Researcher: The starting design is a nanobody against a cold-shock protein from an unclassified Bradyrhizobium.

The target sequence is MPIARVTFVNQNRGFGFLRPESERDADLFFPVSNVVTDFDSIEVGDRVDYETLHDDRKPVGRQSKAVAVRVIGR

The nanobody sequence is QVKLEESGGGLVQAGGSLRLSCAASGRIFDNDIMGWFRQTPGKERELVAAIDTEEGEAHYADSVKGRFTISRDNAKSTVYLQMNSLKPEDTAVYYCAAIVIAKSPTYWGPGTQVTVSS

Co-folded model of the target and the binder:
Amino acid sequence: MPIARVTFVNQNRGFGFLRPESERDADLFFPVSNVVTDFDSIEVGDRVDYETLHDDRKPVGRQSKAVAVRVIGR
Amino acid sequence: QVKLEESGGGLVQAGGSLRLSCAASGRIFDNDIMGWFRQTPGKERELVAAIDTEEGEAHYADSVKGRFTISRDNAKSTVYLQMNSLKPEDTAVYYCAAIVIAKSPTYWGPGTQVTVSS
């Protein structure tokens, strides 16, 4: 499971951004609906694991968001 | 239906500037995150910059922070990426994206090539 830190959260709008711990991986958007733990408790600096959706035939539309975002530490 | 169309790409020398534009059709602009991604051959698309079209907050990849500025003109349903102090490593196809917060798939433009020569 890839690991990231939360770099931004807008609780009122229900989204945030992740910075993967791997230097090769780009920052990812995540909406509240993709958080499997309690979104209301997510804070900047939280350590998360996550998944990305990828479709080799259609790279458009699936590589912009993290899914299954789970807080695994502070 | 959502349609995104980029313009402003091209060839530029290192240290130069370009301004990309992305025109959106439809109503997604009001409540979405609009962004720019870039892709080089053999790599996945990477987020460059994003803006909350409602609140105006912007987010930048570390590699472009201080050099690139994302902005919006909601009246024209258009988002801009001002790219200054360009480096050869900024060479990529740049894609405009509409990222719907709730659940829908991200909508993408066809992309525009940016080439930065040394």

How does it sit?

Modeller: It covers an aromatic patch on the target's strands. Binder I33, L47, A50, H59, I99 and I101 pack against target F15, F17 and F29. In CDR2, D52 and E54 form salt bridges with target R13, while CDR3 hydrogen-bonds to target S64 and K65. Numbering is sequential along each chain, not by an antibody scheme. All structures and outcomes here are model predictions, and experiments could disagree.

Researcher: What happens with D52->Y/V100->I/K103->P in the binder?

Modeller: That design is predicted to bind far worse than the start. No reliable pose emerges, so the new contacts are unknown. Tyrosine cannot keep binder D52's salt bridge to target R13, and proline restricts the CDR3 backbone, so either could contribute.

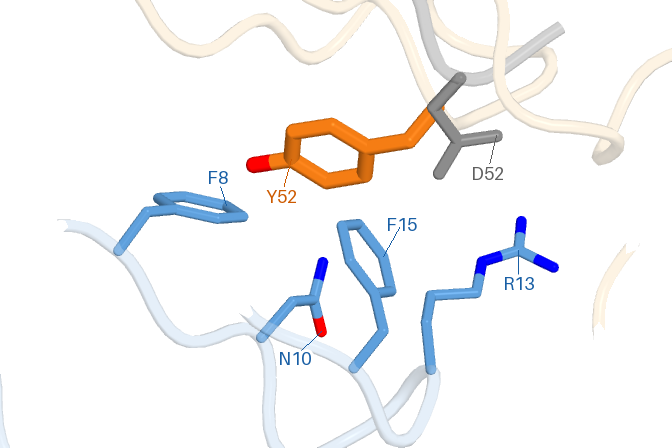
Binder D52->Y near target F8, N10, R13 and F15, with the old side chain gray, the new one orange and target residues blue. The close-ups each come from a single predicted structure, whose polar contacts are dashed; the text counts only contacts that most of the models share.

Researcher: And A102->V/T106->H, both in CDR3?

Modeller: Again it is predicted to bind far worse, with no dependable placement. Binder A102 has no steady contact to lose, but T106 packs and hydrogen-bonds against target S64, which a bulkier histidine may not manage.

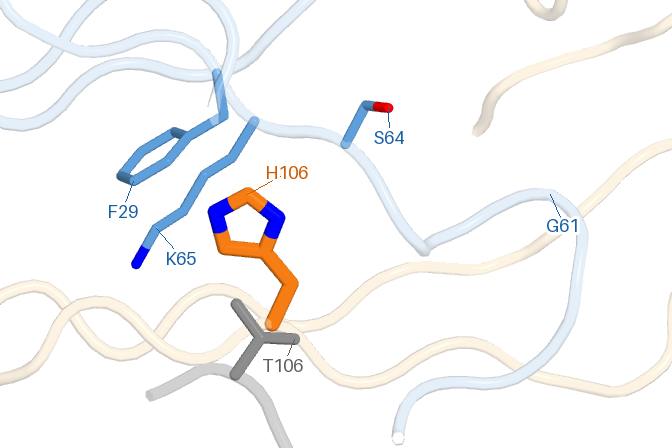
Binder T106->H near target F29, G61, S64 and K65.

Researcher: How about E55->D/A102->V?

Modeller: The pair is predicted to bind worse. Binder E55 in CDR2 hydrogen-bonds to target N10 and packs on R13, whereas the shorter aspartate only grazes R13. Binder V102 finds no steady partner. The pose shifts, losing hydrogen bonds to target S64 and K65, though binder N31 gains one to R13.

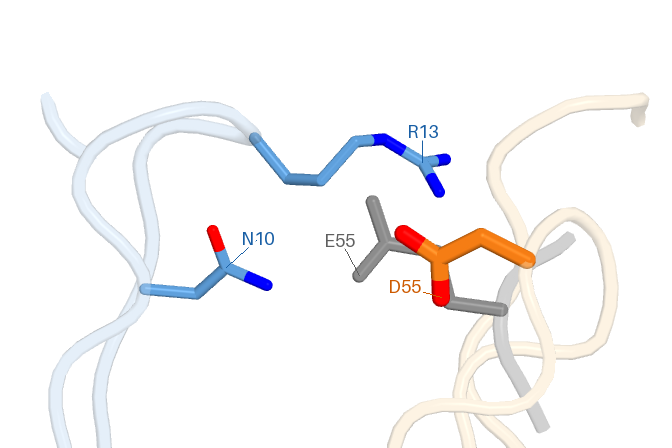
Binder E55->D beside target N10 and R13.

Researcher: What does I33->F/E55->Q/A102->F do?

Modeller: It is predicted to bind far worse, and its position on the target is unresolved. Binder I33 in CDR1 already rests on target F15 and F29, so a ring may crowd them, but the other mutations could also be responsible.

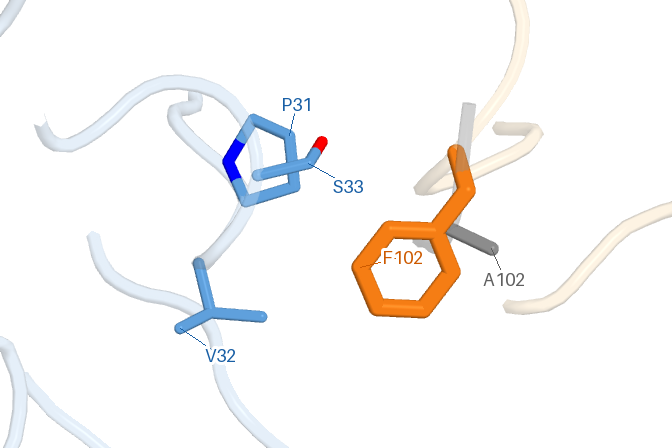
Binder A102->F near target P31, V32 and S33.

Researcher: What about I33->V/K103->T/P105->D?

Modeller: This design is predicted to bind better and becomes the running best. Binder V33 packs on target F15 and F17 in place of F15 and F29. In CDR3, T103 makes a backbone hydrogen bond to target K65, which the lysine only brushed, and the previously idle position 105 forms a salt bridge with target K58. Trading positive charge for negative plausibly suits those lysines. The pose also shifts, bringing framework K43 and E44 to the target's E23 to D25 loop and giving up binder D62's salt bridge with target R19. No single mutation can take the credit.

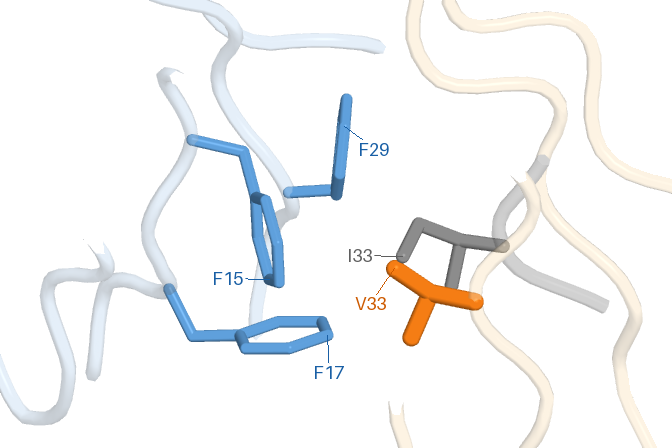
Binder I33->V beside target F15, F17 and F29.

Researcher: On that design, what of D52->R/D105->E/T106->P?

Modeller: Predicted binding is far worse, with no trustworthy pose. Arginine puts a positive charge where binder D52 paired with target R13, so repulsion is a reasonable suspect. The two CDR3 mutations may matter too.

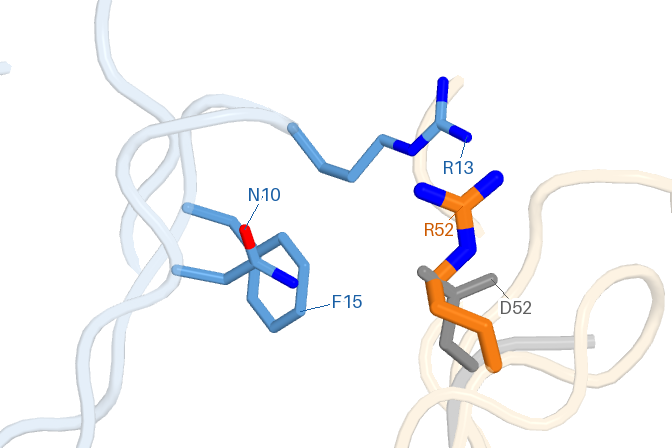
Binder D52->R near target N10, R13 and F15.

Researcher: And E55->D alone?

Modeller: It is predicted to bind about as well as the running best. Binder E55 packs on target R13 here, while aspartate keeps the charge but lies only loosely against N10 and R13. That packing seems dispensable.

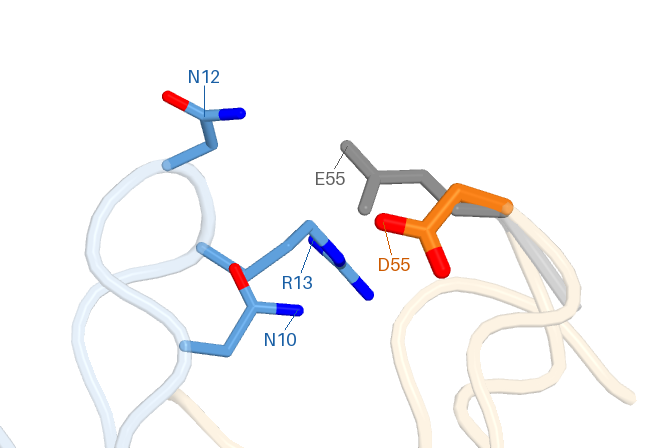
Binder E55->D near target N10, N12 and R13.

Researcher: How does H59->N/D105->Y fare?

Modeller: Predicted binding hardly changes. Binder N59 packs on target F8, as the histidine did. Y105 exchanges the salt bridge with target K58 for packing on Q63, and binder K43 loses its bridge to target E23. Neither bridge looks essential.

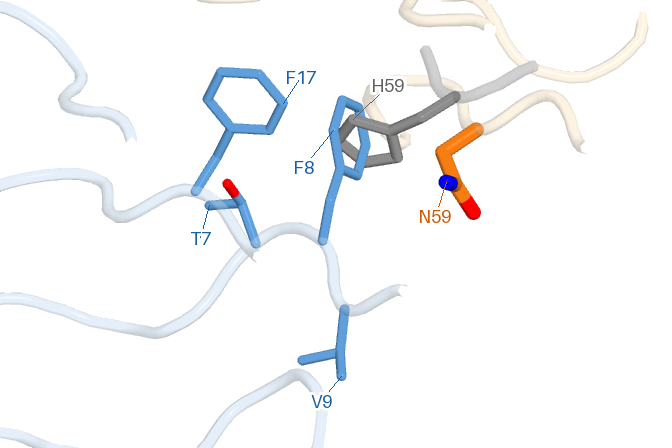
Binder H59->N near target T7, F8, V9 and F17.

Researcher: What about D32->T/S104->G?

Modeller: This also comes out level in the predictions. Binder position 32 in CDR1 skims target R13 either way. Glycine gives up S104's packing on target F29 and K65, but the pose moves and binder V33, D52 and H59 gain contacts with the aromatic patch. These may offset that loss and the lost framework contacts with the target's E23 to D25 loop.

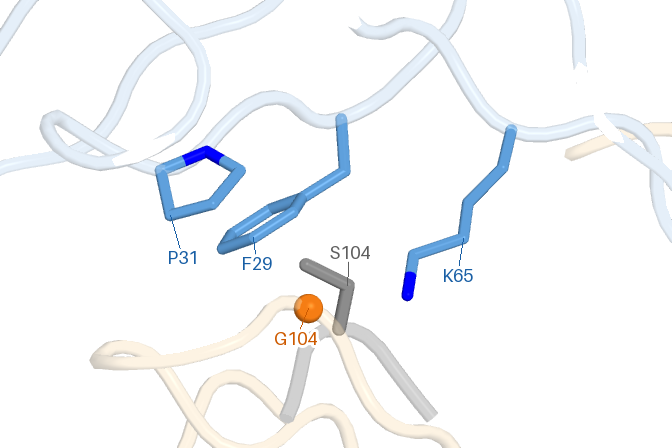
Binder S104->G beside target F29, P31 and K65.

Researcher: And S104->I?

Modeller: With isoleucine it is predicted to bind worse. The side chain keeps the serine's packing on target F29 and K65 and adds P31, so the contacts alone don't explain it. A large, branched residue may fit this CDR3 site awkwardly.

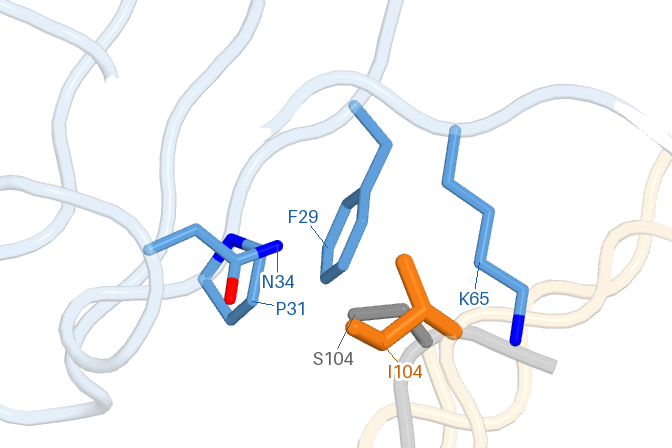
Binder S104->I beside target F29, P31, N34 and K65.

Researcher: What comes of D52->F/D105->A?

Modeller: The design is predicted to bind far worse. Binder F52 packs on target F8, F15 and F17 and makes a backbone hydrogen bond to R13, but the salt bridges from both 52 and E54 to R13 disappear. Binder A105 loses target K58, and T103 loses its bond to target K65. Aromatic packing apparently cannot repay these polar losses.

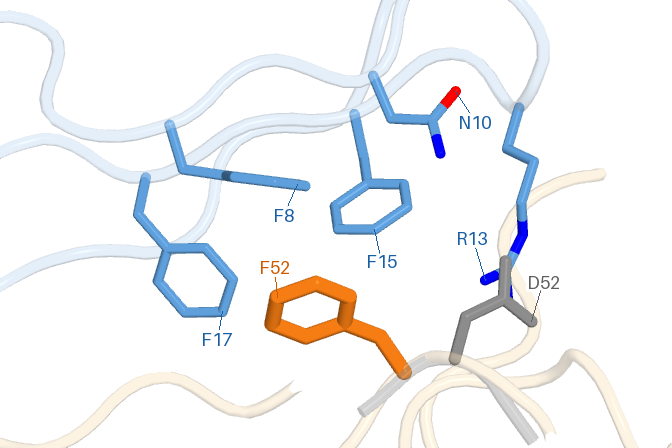
Binder D52->F among target F8, N10, R13, F15 and F17.

Researcher: How about E55->W?

Modeller: It is predicted to bind much the same. Tryptophan packs on target N12 instead of R13, and framework F37 picks up target F17. Binder position 55 seems to have room for bulk.

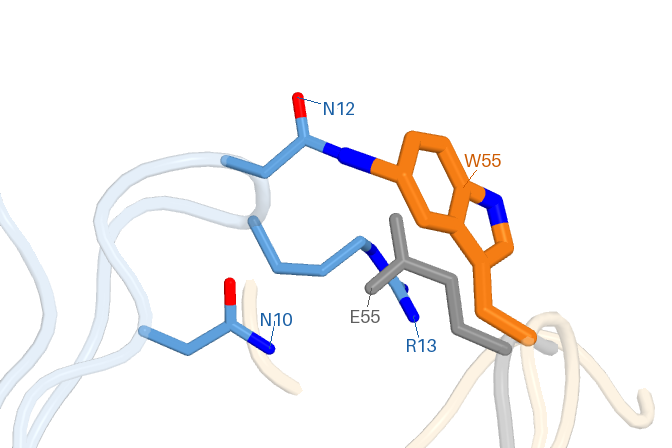
Binder E55->W near target N10, N12 and R13.

Researcher: And V33->W?

Modeller: That mutation alone gives far worse predicted binding, and no credible pose. Binder V33 sits directly against target F15 and F17, where there is probably no space for an indole ring.

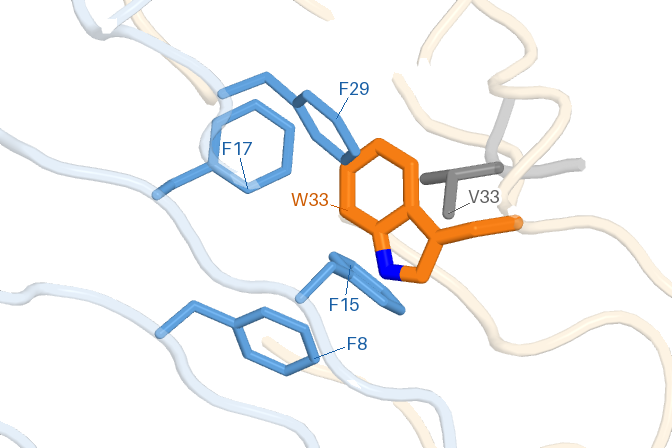
Binder V33->W near target F8, F15, F17 and F29.

Researcher: What does E57->I/S104->A do?

Modeller: It is predicted to bind better, and both mutations enter the running best. Binder A104 packs on target F29 and P31, where serine packed on F29 and K65, and a methyl group may suit that nonpolar spot. In CDR2, I57 gives up the glutamate's packing on target F8 and its hydrogen bond to N10, and binder D52 stops packing on target R13. The contacts therefore explain the gain only partly, and neither mutation is isolated.

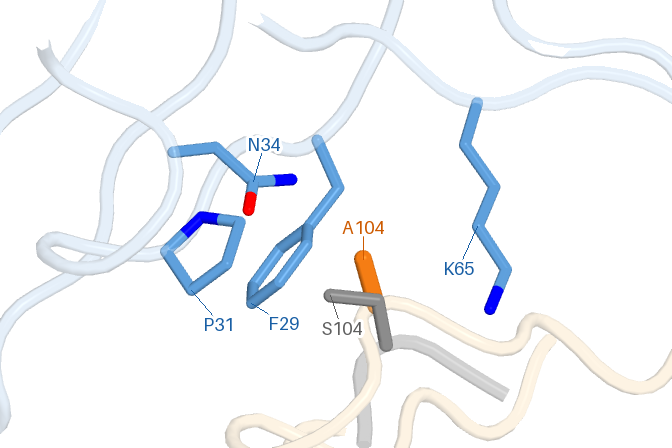
Binder S104->A beside target F29, P31, N34 and K65.

Researcher: From there, what about E55->T/I101->L?

Modeller: Together they are predicted to bind worse. In the running best, binder E55 hydrogen-bonds to target N10 and N12 and packs on R13, and threonine loses nearly all of that. In CDR3, L101 keeps target F15 and F29 but loses the isoleucine's contact with R13. Binder N31 gains a bond to target R13, while D105 loses a salt bridge with target K65.

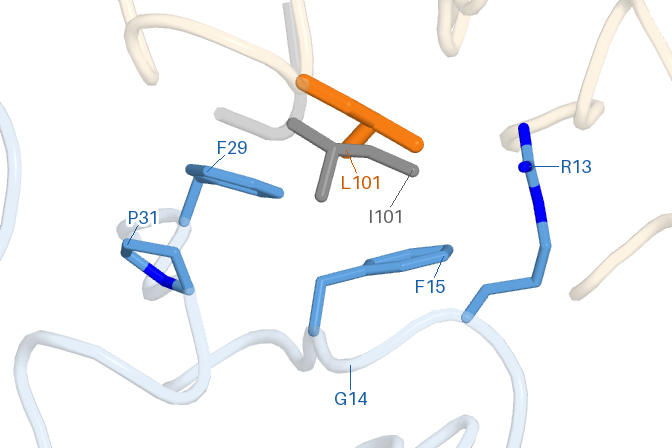
Binder I101->L near target R13, F15, F29 and P31.

Researcher: And V33->M/I101->L/T103->S?

Modeller: Here the prediction is far worse binding. Binder M33 still packs on target F15, L101 on F15 and F29, and S103 keeps the backbone bond to K65. Contacts from binder 101 to target R13, F37 to D27 and E55 to N10 go, which seems little for so large a drop. Side-chain shape over the aromatic patch may matter.

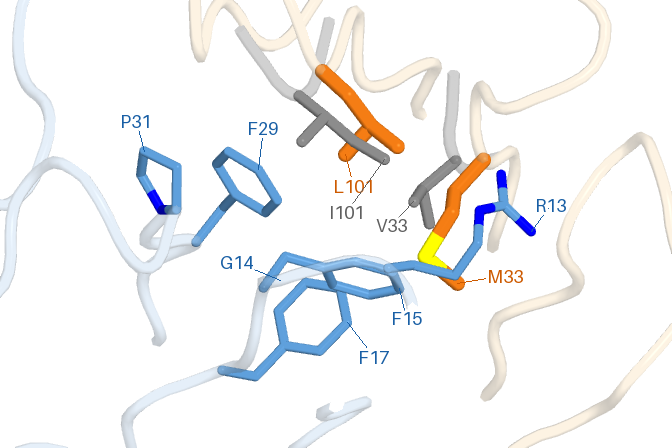
Binder I101->L/V33->M near target R13, F15, F17 and F29.

Researcher: What happens with E54->G?

Modeller: It is predicted to bind about equally well. Glycine removes binder E54's packing and salt bridge with target R13, and the links from binder E55 to target N10 and from D105 to K58 also go. Binder D52 may be partner enough for the arginine.

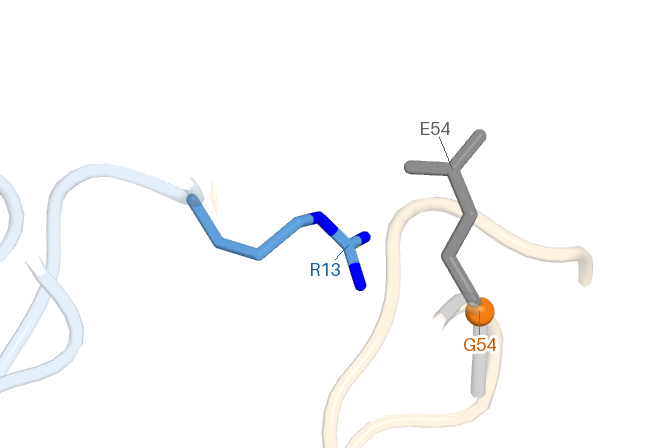
Binder E54->G beside target R13.

Researcher: And E55->D on this running best?

Modeller: Now it is predicted to bind better, and it is carried forward. Aspartate keeps the hydrogen bond to target N10 and the packing on R13, though not the bond to N12. Binder N31 and D52 gain contacts with target R13 as I101 loses its own, and binder T106 gains a backbone bond to target Q63. The same mutation was neutral before E57->I/S104->A, so its benefit seems to depend on its surroundings.

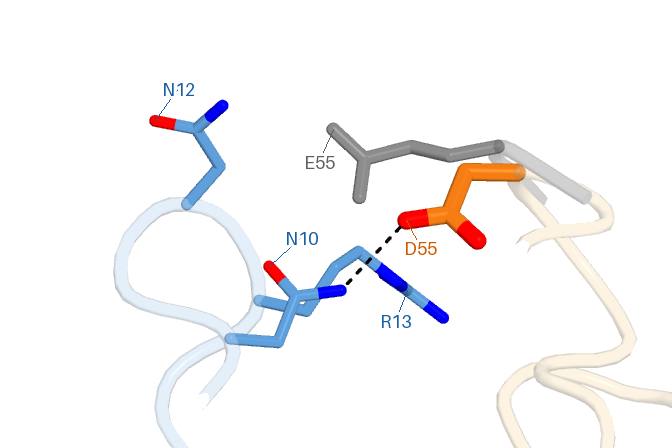
Binder E55->D near target N10, N12 and R13.

Researcher: How about V33->H/I99->L/I101->Y?

Modeller: It is predicted to bind far worse, and no convincing pose remains. The original binder residues all rest on the target's F15, F17 and F29 patch, and adding larger, more polar rings may disrupt that fit.

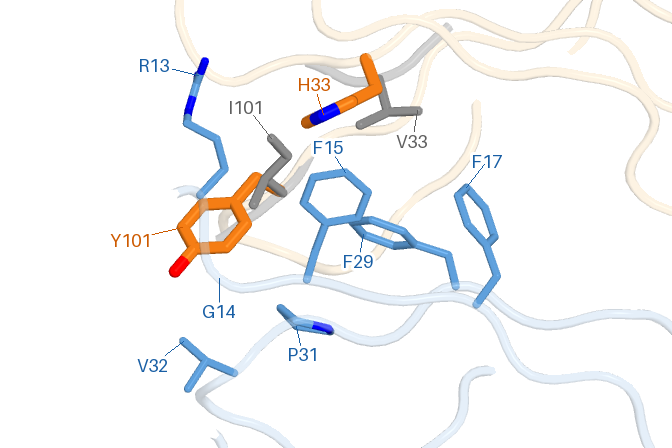
Binder I101->Y/V33->H near target R13, F15, F17 and F29.

Researcher: Which design is best overall?

Modeller: The one carrying I33->V/E55->D/E57->I/K103->T/S104->A/P105->D. It is predicted to bind far better than the start, with moderate confidence in its interface.

Its sequence is QVKLEESGGGLVQAGGSLRLSCAASGRIFDNDVMGWFRQTPGKERELVAAIDTEDGIAHYADSVKGRFTISRDNAKSTVYLQMNSLKPEDTAVYYCAAIVIATADTYWGPGTQVTVSS

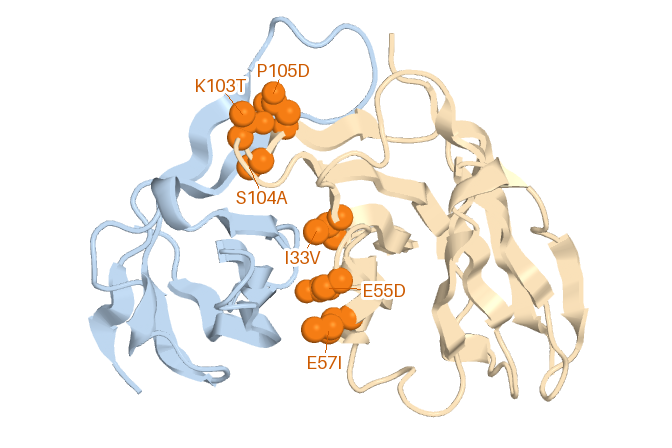
The final complex, with the target pale blue, the binder pale orange and side chains that differ from the start as orange spheres.

Researcher: So what does this target want from a binder?

Modeller: The predictions favor compact aliphatic side chains over target F15, F17 and F29, supplied by binder V33, L47, A50, I99 and I101, with a small residue at 104 against target F29 and P31. They favor acidic residues around target R13, especially binder D52, with D55 reaching target N10 and E54 less important. Binder T103, D105 and T106 make polar contacts with target K65 and Q63, while the framework meets the target's E23 to D27 loop.

They argue against bulk at binder 33 and 104, as the single mutations to tryptophan and isoleucine show. Replacing D52 or I101 also looks risky, though those mutations always come with others.